# A minibinder interface on a Geoalkalibacter response regulatory domain

## The starting design

The target is a response regulatory domain-containing protein from Geoalkalibacter, and the sequence used may represent a single domain of it.

Target sequence: MAKKKILVLDDKHFSRVCSAILEREGFVPVIPESDKFFDTIHRWTDYGLVVASYPIAEKFVEKIQHTGTPVIVLSDFVNHEILESLKQFEICRCLIKPLDFENFIGIVGEMLDDGISIRGGYSLA

Starting binder, 65 residues: RRRRRLLSVDYEQIDPDGDIIRQLLILRYEIGPGRTLTETYTDIYERQADGSYRYVDVIETEEEQ

Modelled complex:
């Protein structure tokens, strides 16, 4: 069974860093070359997770929010504006930079767990 | 060619005085026979009064062996 891909959406170096860490751990990260990348996705079942910085995540909410795909939002801070933005994603976790990379890896693995997604992605009852 | 093979990722948080946190990341790739690329990123954060961190800058270096 092919592993599901992880979309990584941050500025250049953060995306490379996150991608390298994910690859080291055996995940399959993908850094889109442009925002038109989303228009080429015909099978969202190939993607299990989106990792996106706060400002970038907002650009793609409409392309992601109805796919059932979990999202990790990376942010430098938490404020009212960000909290309102997070409500637009059905399955979402927000992580604050600087990242604890071991914690990040654990959360990625948890959110990719296909065995729990049967409850519409709200496995924390 | 342009494909690189990840060899290692190392990371460390450096906080010698508590107000400035540096998050060091060292990525090593094989970019050809006998050729290694090392990319080093130091992300710099400043502790705020409320205990959060503000992203200040990144120092990026690379070295090819």
């Amino acid at each position: 069974m092919a592993k599901k891909k992880i979309l990584v959406l941050d500025d250049k170096h953060f995306s490379r860093v996150c991608s390298a860490i994910l690859e080291r751990e055996g995940f399959v990260p993908v850094i889109p070359e442009s925002d038109k990348f989303f228009d080429t996705i015909h099978r969202w079942t190939d993607y299990g997770l989106v990792v996106a910085s706060y400002p970038i995540a907002e650009k793609f909410v409409e392309k992601i929010q109805h796919t059932g795909t979990p999202v990790i939002v990376l942010s430098d801070f938490v404020n009212h504006e960000i909290l309102e933005s997070l409500k637009q994603f059905e399955i979402c976790r927000c992580l604050i930079k600087p990242l604890d990379f071991e914690n990040f890896i654990g959360i990625v693995g948890e959110m990719l767990d296909d065995g729990i997604s049967i409850r519409g992605g709200y496995s924390l009852a | 060619r342009r494909r690189r093979r990840l060899l290692s990722v190392d990371y460390e948080q450096i906080d010698p005085d508590g107000d400035i946190i540096r998050q060091l990341l060292i990525l090593r790739y094989e970019i050809g026979p006998g050729r290694t690329l090392t990319e080093t990123y130091t992300d710099i954060y400043e502790r705020q009064a409320d205990g959060s961190y503000r992203y200040v800058d990144v120092i990026e270096t690379e070295e090819e062996q």

All structures and outcomes described here are computed predictions, with no experimental measurement of affinity behind them.

The binder lays four strands against two target helices and the neighboring loops. On strand 1, binder L6, V9 and Y11 gather around target R24, with Y11 also reaching target I21, F101 and E102. On strand 2, binder L25 and L27 cover target V17, while binder Q23 meets the target loop at P98 and L99. Strand 3 runs from binder E39, paired with target R16, past Y41 and D43 near target H13, to Y45 against target K97 and P98. Strand 4 adds binder Y53, Y55 and V58, on target P98, F14 and H13 respectively.

Each candidate carries one or more binder mutations and is compared with the parent sequence, meaning the best design up to that point.

## Target R16 and binder strand 2

The first candidate combines R4K, in a loop, with E39A on strand 3, and its predicted effect is negative. In the parent, binder R4 lies near the like-charged target R16, and binder E39 forms a salt bridge with that arginine. Neither new residue keeps a steady contact, although binder E60 takes up a salt bridge to R16. Losing the original charge pair may cost more than the replacement returns, but the mutations are not tested separately. Neither is kept.

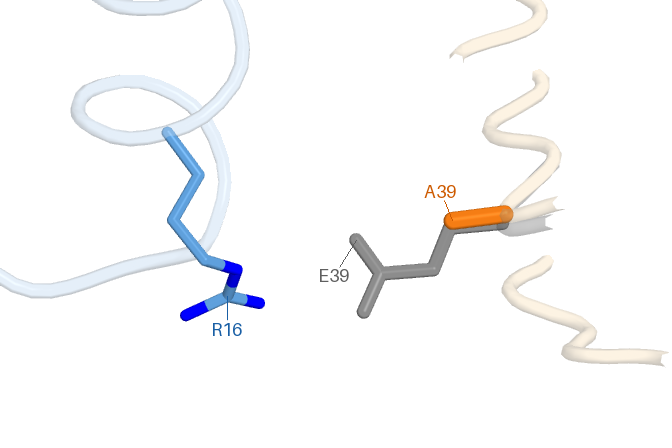
E39A beside target R16, with the old side chain in gray, the new one in orange and target residues in blue. Only one of the repeated predictions is pictured each time, with dashes for its possible hydrogen bonds; a bond that most other predictions lack is treated as absent in the text.

I26V, on strand 2, leaves the score essentially unchanged. Neither isoleucine nor valine makes steady contact with the target here, and both suit a strand, so the lost methyl group probably matters little. New contacts elsewhere, from binder I21 to target P98 and from binder L27 to target R16, bring no net benefit. The parent sequence stays as it is.

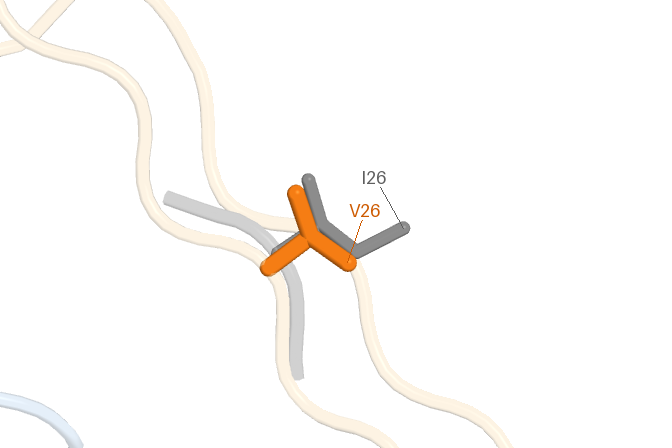
I26V, with no target residue near enough to be drawn.

## Around target R24, L99 and F101

Pairing Y11H on strand 1 with Q23W on strand 2 gives a candidate that is far inferior by the score. The complex can no longer be modelled with confidence. In the parent, binder Y11 rests against target I21, R24 and F101 and hydrogen-bonds to R24 and E102, while binder Q23 lies on target P98 and hydrogen-bonds to the L99 backbone. Histidine shortens one side chain and tryptophan greatly enlarges the other, and this candidate cannot show which is responsible.

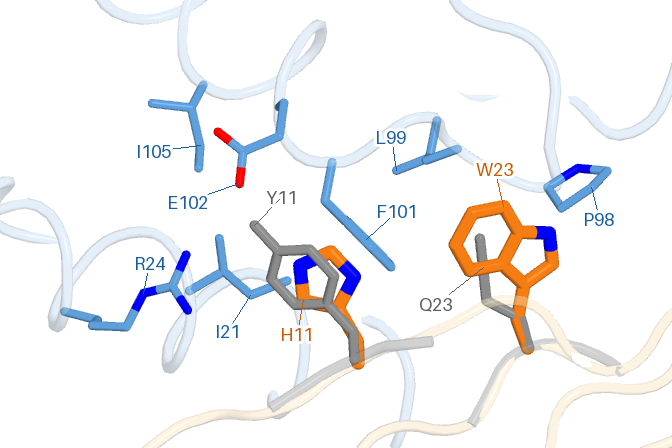
Y11H and Q23W laid onto the parent's pose, among target I21, R24, P98, L99, F101, E102 and I105.

Q23F alone has a strongly negative predicted effect and again yields no reliable pose. Phenylalanine is bulkier than glutamine and has no side-chain group that can hydrogen-bond to the backbone of target L99. Together with the tryptophan candidate, this suggests that the site suits a slender polar side chain better than a large ring.

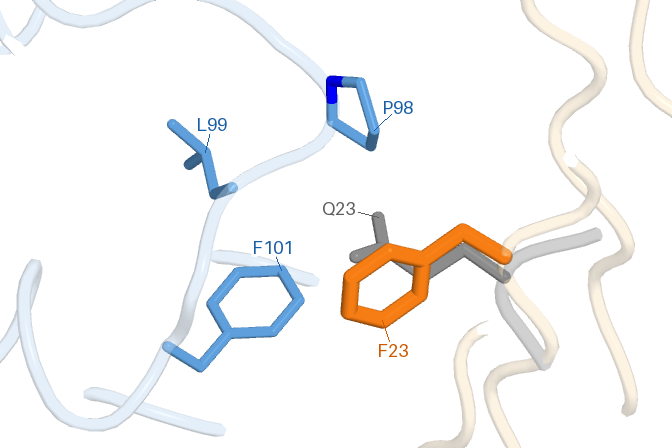
Q23F near target P98, L99 and F101.

With Y11N, the candidate is far inferior to the parent by the score. Asparagine still touches target F101, but it loses the tyrosine's packing against target I21 and R24 and its hydrogen bonds to R24 and E102. A short polar side chain apparently covers too little of this partly hydrophobic patch.

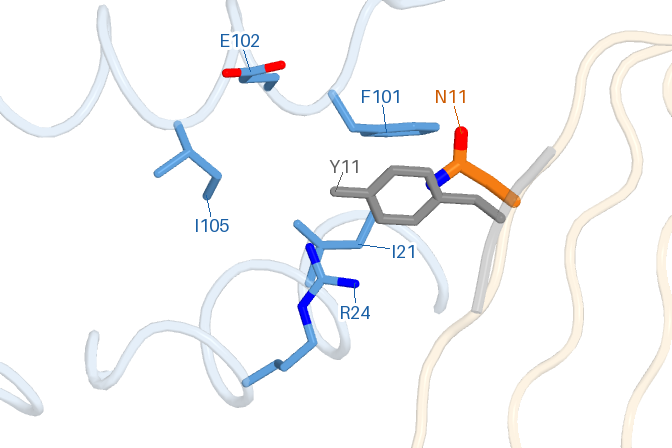
Y11N facing target I21, R24, F101, E102 and I105.

The predicted effect of Y11M is also negative, though less severe. Methionine reaches both target I21 and F101, and its greater nonpolar surface may explain why it fares better than asparagine. It offers neither a flat ring nor the tyrosine's hydrogen bonds, and the contact with target R24 is lost. Binder Y11 is retained.

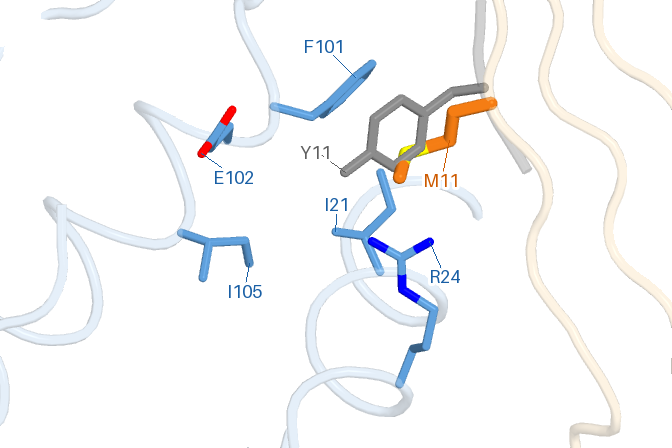
Y11M in the site formed by target I21, R24, F101, E102 and I105.

V9Q, also on strand 1, has a large negative predicted effect, and the binder's placement becomes uncertain. The parent's valine sits against target A20 and R24, with a backbone hydrogen bond to R24. Glutamine has the same backbone groups, so the likely difficulty is fitting a longer, polar side chain where a compact one lies close to the helix. The parent is still the starting design.

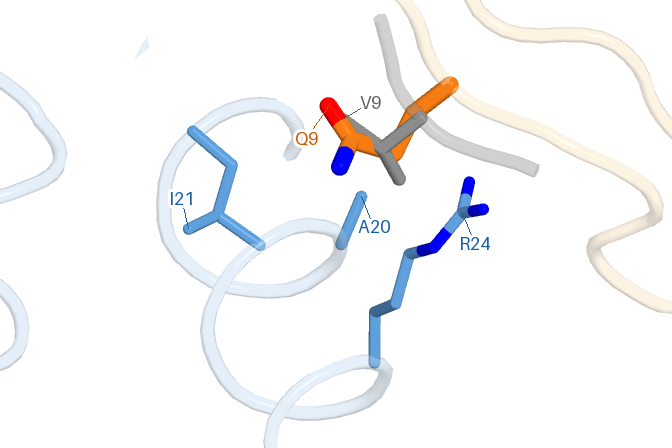
V9Q next to target A20, I21 and R24.

## Along the target helix bearing H13 and V17

The strand 2 mutation L27I is superior by the score. Leucine touches target V17 and A20, whereas isoleucine touches only A20. Elsewhere, binder L25 gains contact with target I21, and binder L6 loses contact with target A20. These changes do not readily explain the gain. Isoleucine branches close to the backbone and favors strand geometry, which may help the sheet settle against the helix. L27I enters the parent sequence.

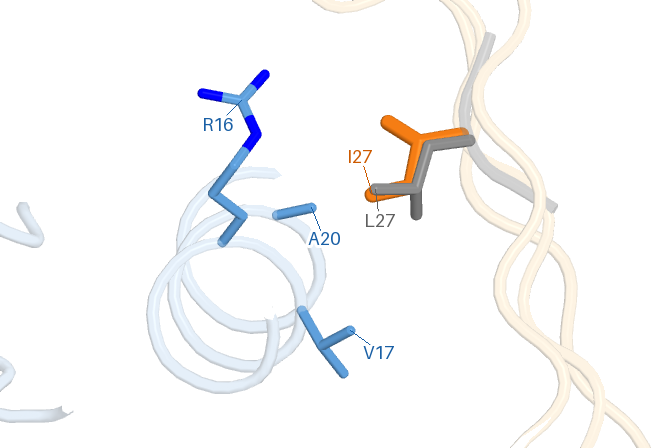
L27I opposite target R16, V17 and A20.

For Y55V, on strand 4, the predicted effect is strongly negative. In this parent the tyrosine only grazes target H13 and D76, and valine makes no steady contact. Binder Y41 also loses its hydrogen bond to target R16, while binder E60 comes to rest against target H13 and hydrogen-bonds to it. The penalty is larger than the tyrosine's light contacts would suggest, so the ring may also support neighboring binder side chains. The mutation is dropped.

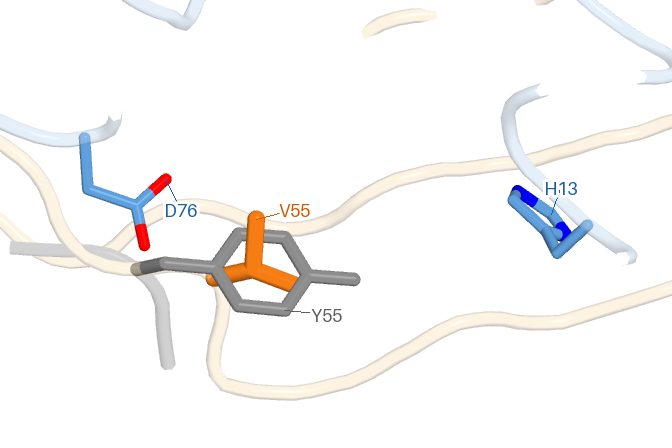
Y55V near target H13 and D76.

Y41E, on strand 3, is far inferior by the score and leaves no dependable model of the complex. The tyrosine covers target H13 and V17 and hydrogen-bonds to target R16. Glutamate could in principle pair with that arginine, but it removes the ring and brings a charge close to the nonpolar valine. Covering this surface seems to matter more than offering an opposite charge.

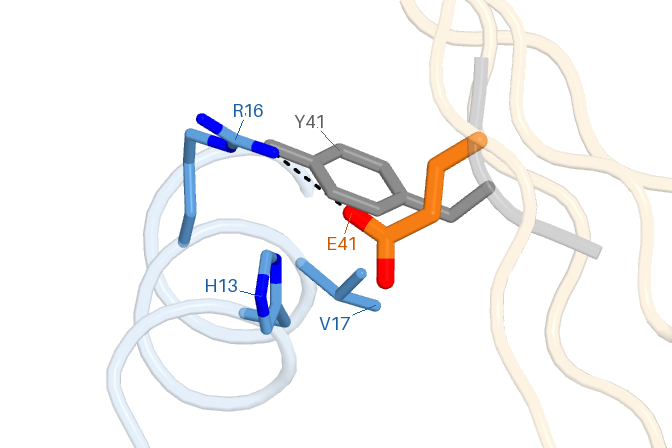
Y41E beside target H13, R16 and V17.

## The target P98 loop and nearby binder positions

A candidate with Q13R on strand 1 and E60R on strand 4 shows a large negative predicted effect. Binder Q13 only brushes target P98, and its arginine replacement gains a hydrogen bond to that residue's backbone. Binder E60 makes marginal contact with target H13, whereas R60 places a positive charge near target R16. Repulsion is a plausible cause, although neither mutation is isolated. Both are discarded.

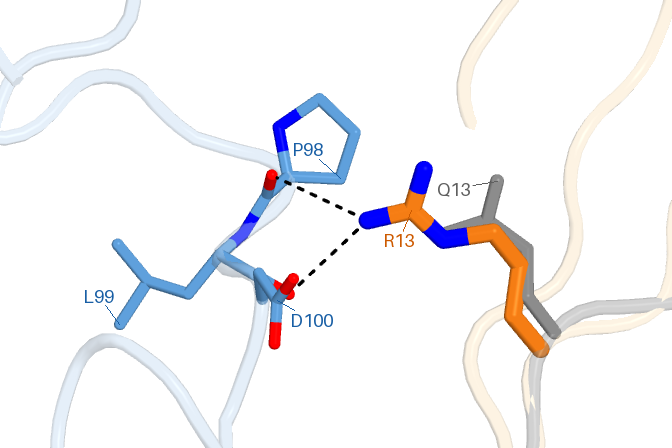
Q13R next to target P98, L99 and D100.

L24V, on strand 2, has a neutral predicted effect. Like binder position 26, this position has no steady contact with the target before or after the mutation. Strand side chains alternate between the two faces of a sheet, so both probably point away from the interface. The parent keeps its leucine.

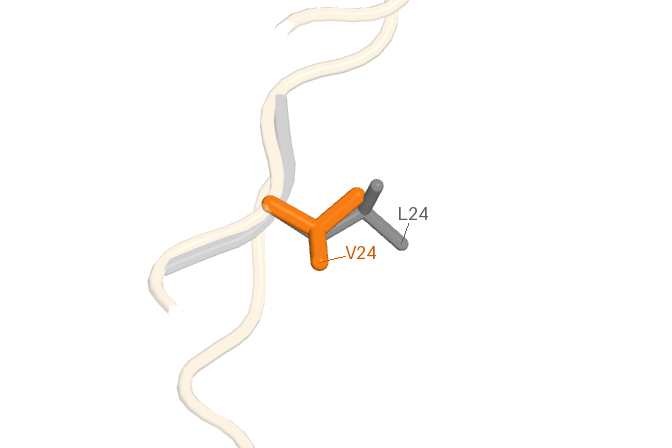
L24V, which has no target residue close enough to show.

By the score, Y53M on strand 4 is about level with the parent. Methionine lies against target P98 just as tyrosine does, suggesting that nonpolar contact is sufficient here without an aromatic ring. It offers no advantage and is not carried forward.

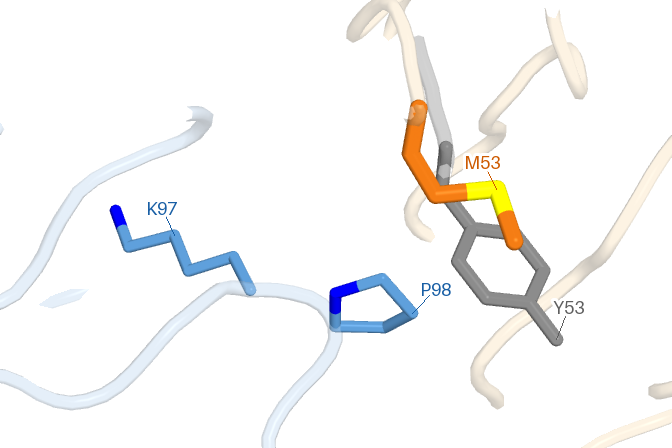
Y53M against target K97 and P98.

Y45I, on strand 3, produces a strongly negative predicted effect, with no trustworthy pose. The parent's tyrosine lies across target K97 and P98, where a flat ring can cover both the proline and the aliphatic part of the lysine. Isoleucine is hydrophobic but shorter and branched, and it lacks the hydroxyl. It probably cannot span the same surface.

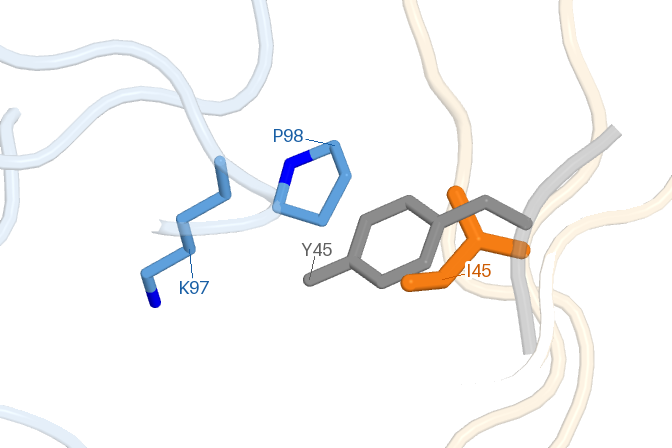
Y45I beside target K97 and P98.

I21F and L25V together, both on strand 2, have a positive predicted effect. Binder I21 has no steady target contact in this parent, but phenylalanine reaches target P98. At binder position 25, the smaller valine keeps contact with target V17 and F101 and gives up target I21. The new ring against the proline may help, as may valine's preference for strands, but their contributions cannot be separated. Both mutations join L27I in the parent sequence.

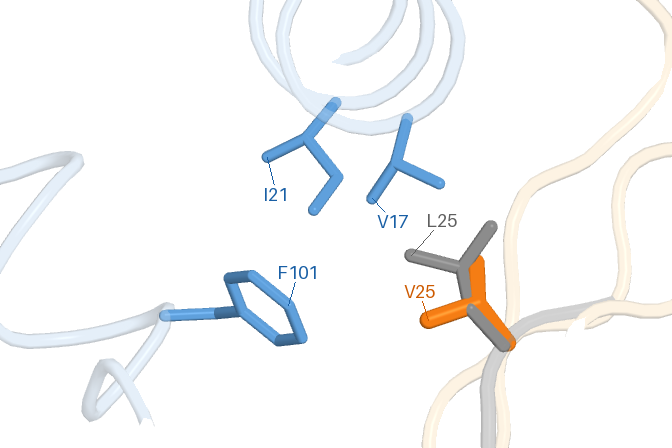
L25V facing target V17, I21 and F101.

## Binder strand 3 and its surroundings

Combining R4H in the loop with D43P on strand 3 makes no appreciable difference to the score. Histidine removes the like-charge approach of binder R4 to target R16 and forms no steady contact of its own. Proline exchanges the aspartate's hydrogen bond and packing with target H13 for contact with target F14. Binder Y41 also gains packing against target R16, and binder Y55 now touches and hydrogen-bonds to target D11. Any such gains may be offset by proline's poor fit in a strand. Neither mutation is adopted.

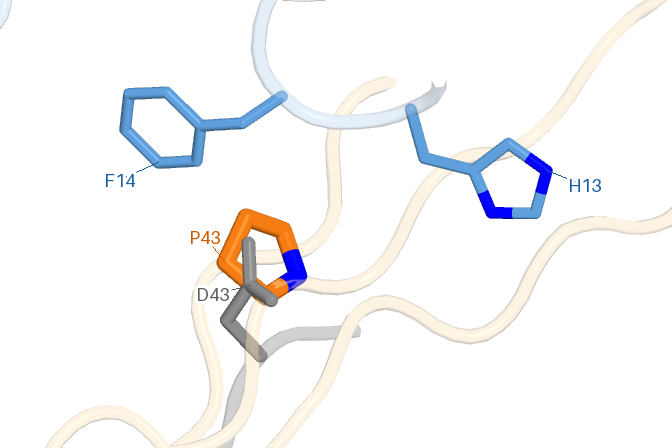
D43P near target H13 and F14.

Y11H on strand 1, now paired with E39D on strand 3, is likewise about even with the parent by the score. Histidine keeps only the tyrosine's contact with target F101, and the shorter aspartate loses the salt bridge to target R16. The contacts do not explain why these losses cost so little. A smaller aromatic ring may suffice at binder position 11, or the current parent may be more tolerant than the starting design. The result also hints that tryptophan was the main difficulty in the earlier Y11H and Q23W pair. The parent is unchanged.

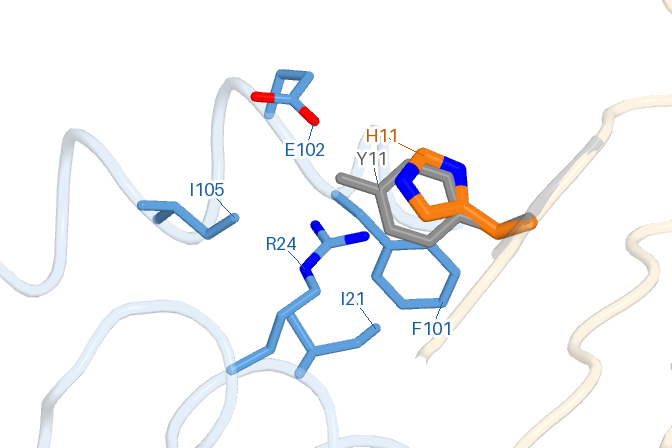
Y11H among target I21, R24, F101, E102 and I105.

D43L on its own is superior by the score. The aspartate touches and hydrogen-bonds to target H13, whereas leucine settles against target F14 and V17. Binder Y55 also gains packing against F14 and a backbone hydrogen bond with target D76. A nonpolar side chain appears to suit this patch better than a charged one, and leucine, unlike proline, preserves the strand's backbone hydrogen bonding. D43L is added to the parent sequence.

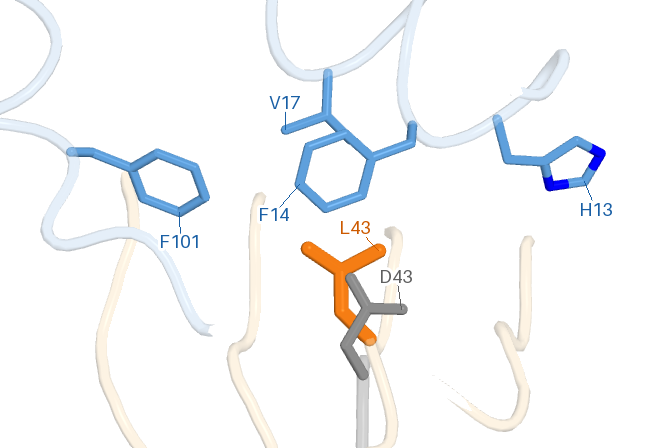
D43L with target H13, F14, V17 and F101.

Q23A on strand 2 combined with Y45F on strand 3 has a large negative predicted effect. In this parent, binder Q23 hydrogen-bonds to the backbone of target L99 and touches target F101, and alanine does neither. Phenylalanine preserves the tyrosine's packing against target K97 and P98, while binder Y55 loses its backbone hydrogen bond with target D76. The contacts and the earlier Q23F result point toward the loss of glutamine, though a role for the Y45 hydroxyl cannot be excluded. Neither mutation is kept.

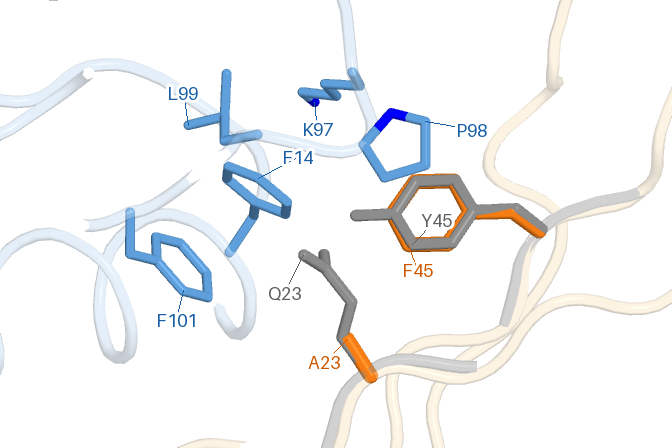
Y45F and Q23A near target F14, K97, P98, L99 and F101.

## The final design

The best design carries I21F, L25V, L27I and D43L. It is far superior to the starting design by the score, and its interface is predicted with confidence.

Final binder: RRRRRLLSVDYEQIDPDGDIFRQLVIIRYEIGPGRTLTETYTLIYERQADGSYRYVDVIETEEEQ

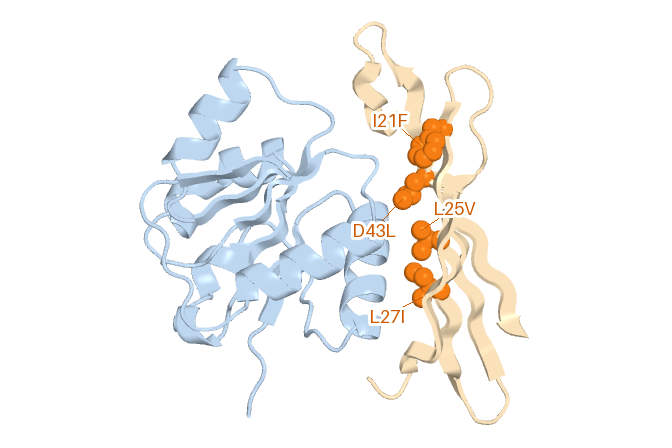
The final complex, with the target in pale blue, the binder in pale orange and the side chains that differ from the start as orange spheres.

## What the target wants from a binder

The predictions favor a sheet that presents compact hydrophobic side chains to the target helix. Binder V9 and I27 suit target A20, V25 meets target V17 and F101, and leucine is preferred to aspartate at binder position 43, beside target F14 and V17.

Around this center, the predictions favor aromatic rings: binder Y41 over target H13 and V17, Y45 over target K97 and P98, and Y55 by target F14. Binder F21 adds a ring against P98, although its benefit is seen only together with V25. At binder position 11, tyrosine gives the fullest contact with target I21, R24, F101 and E102, while histidine is tolerated in one later pairing. Binder position 23 is best left as glutamine, which hydrogen-bonds to the target L99 backbone.

The models argue against large rings at binder position 23, a long polar residue at 9, asparagine or methionine at 11, glutamate at 41, and branched aliphatic replacements at 45 and 55. Added positive charge near target R16 also looks unfavorable, although the salt bridge from binder E39 does not appear indispensable. Binder positions 24, 26 and 53 accept the nonpolar substitutions tried with little predicted effect.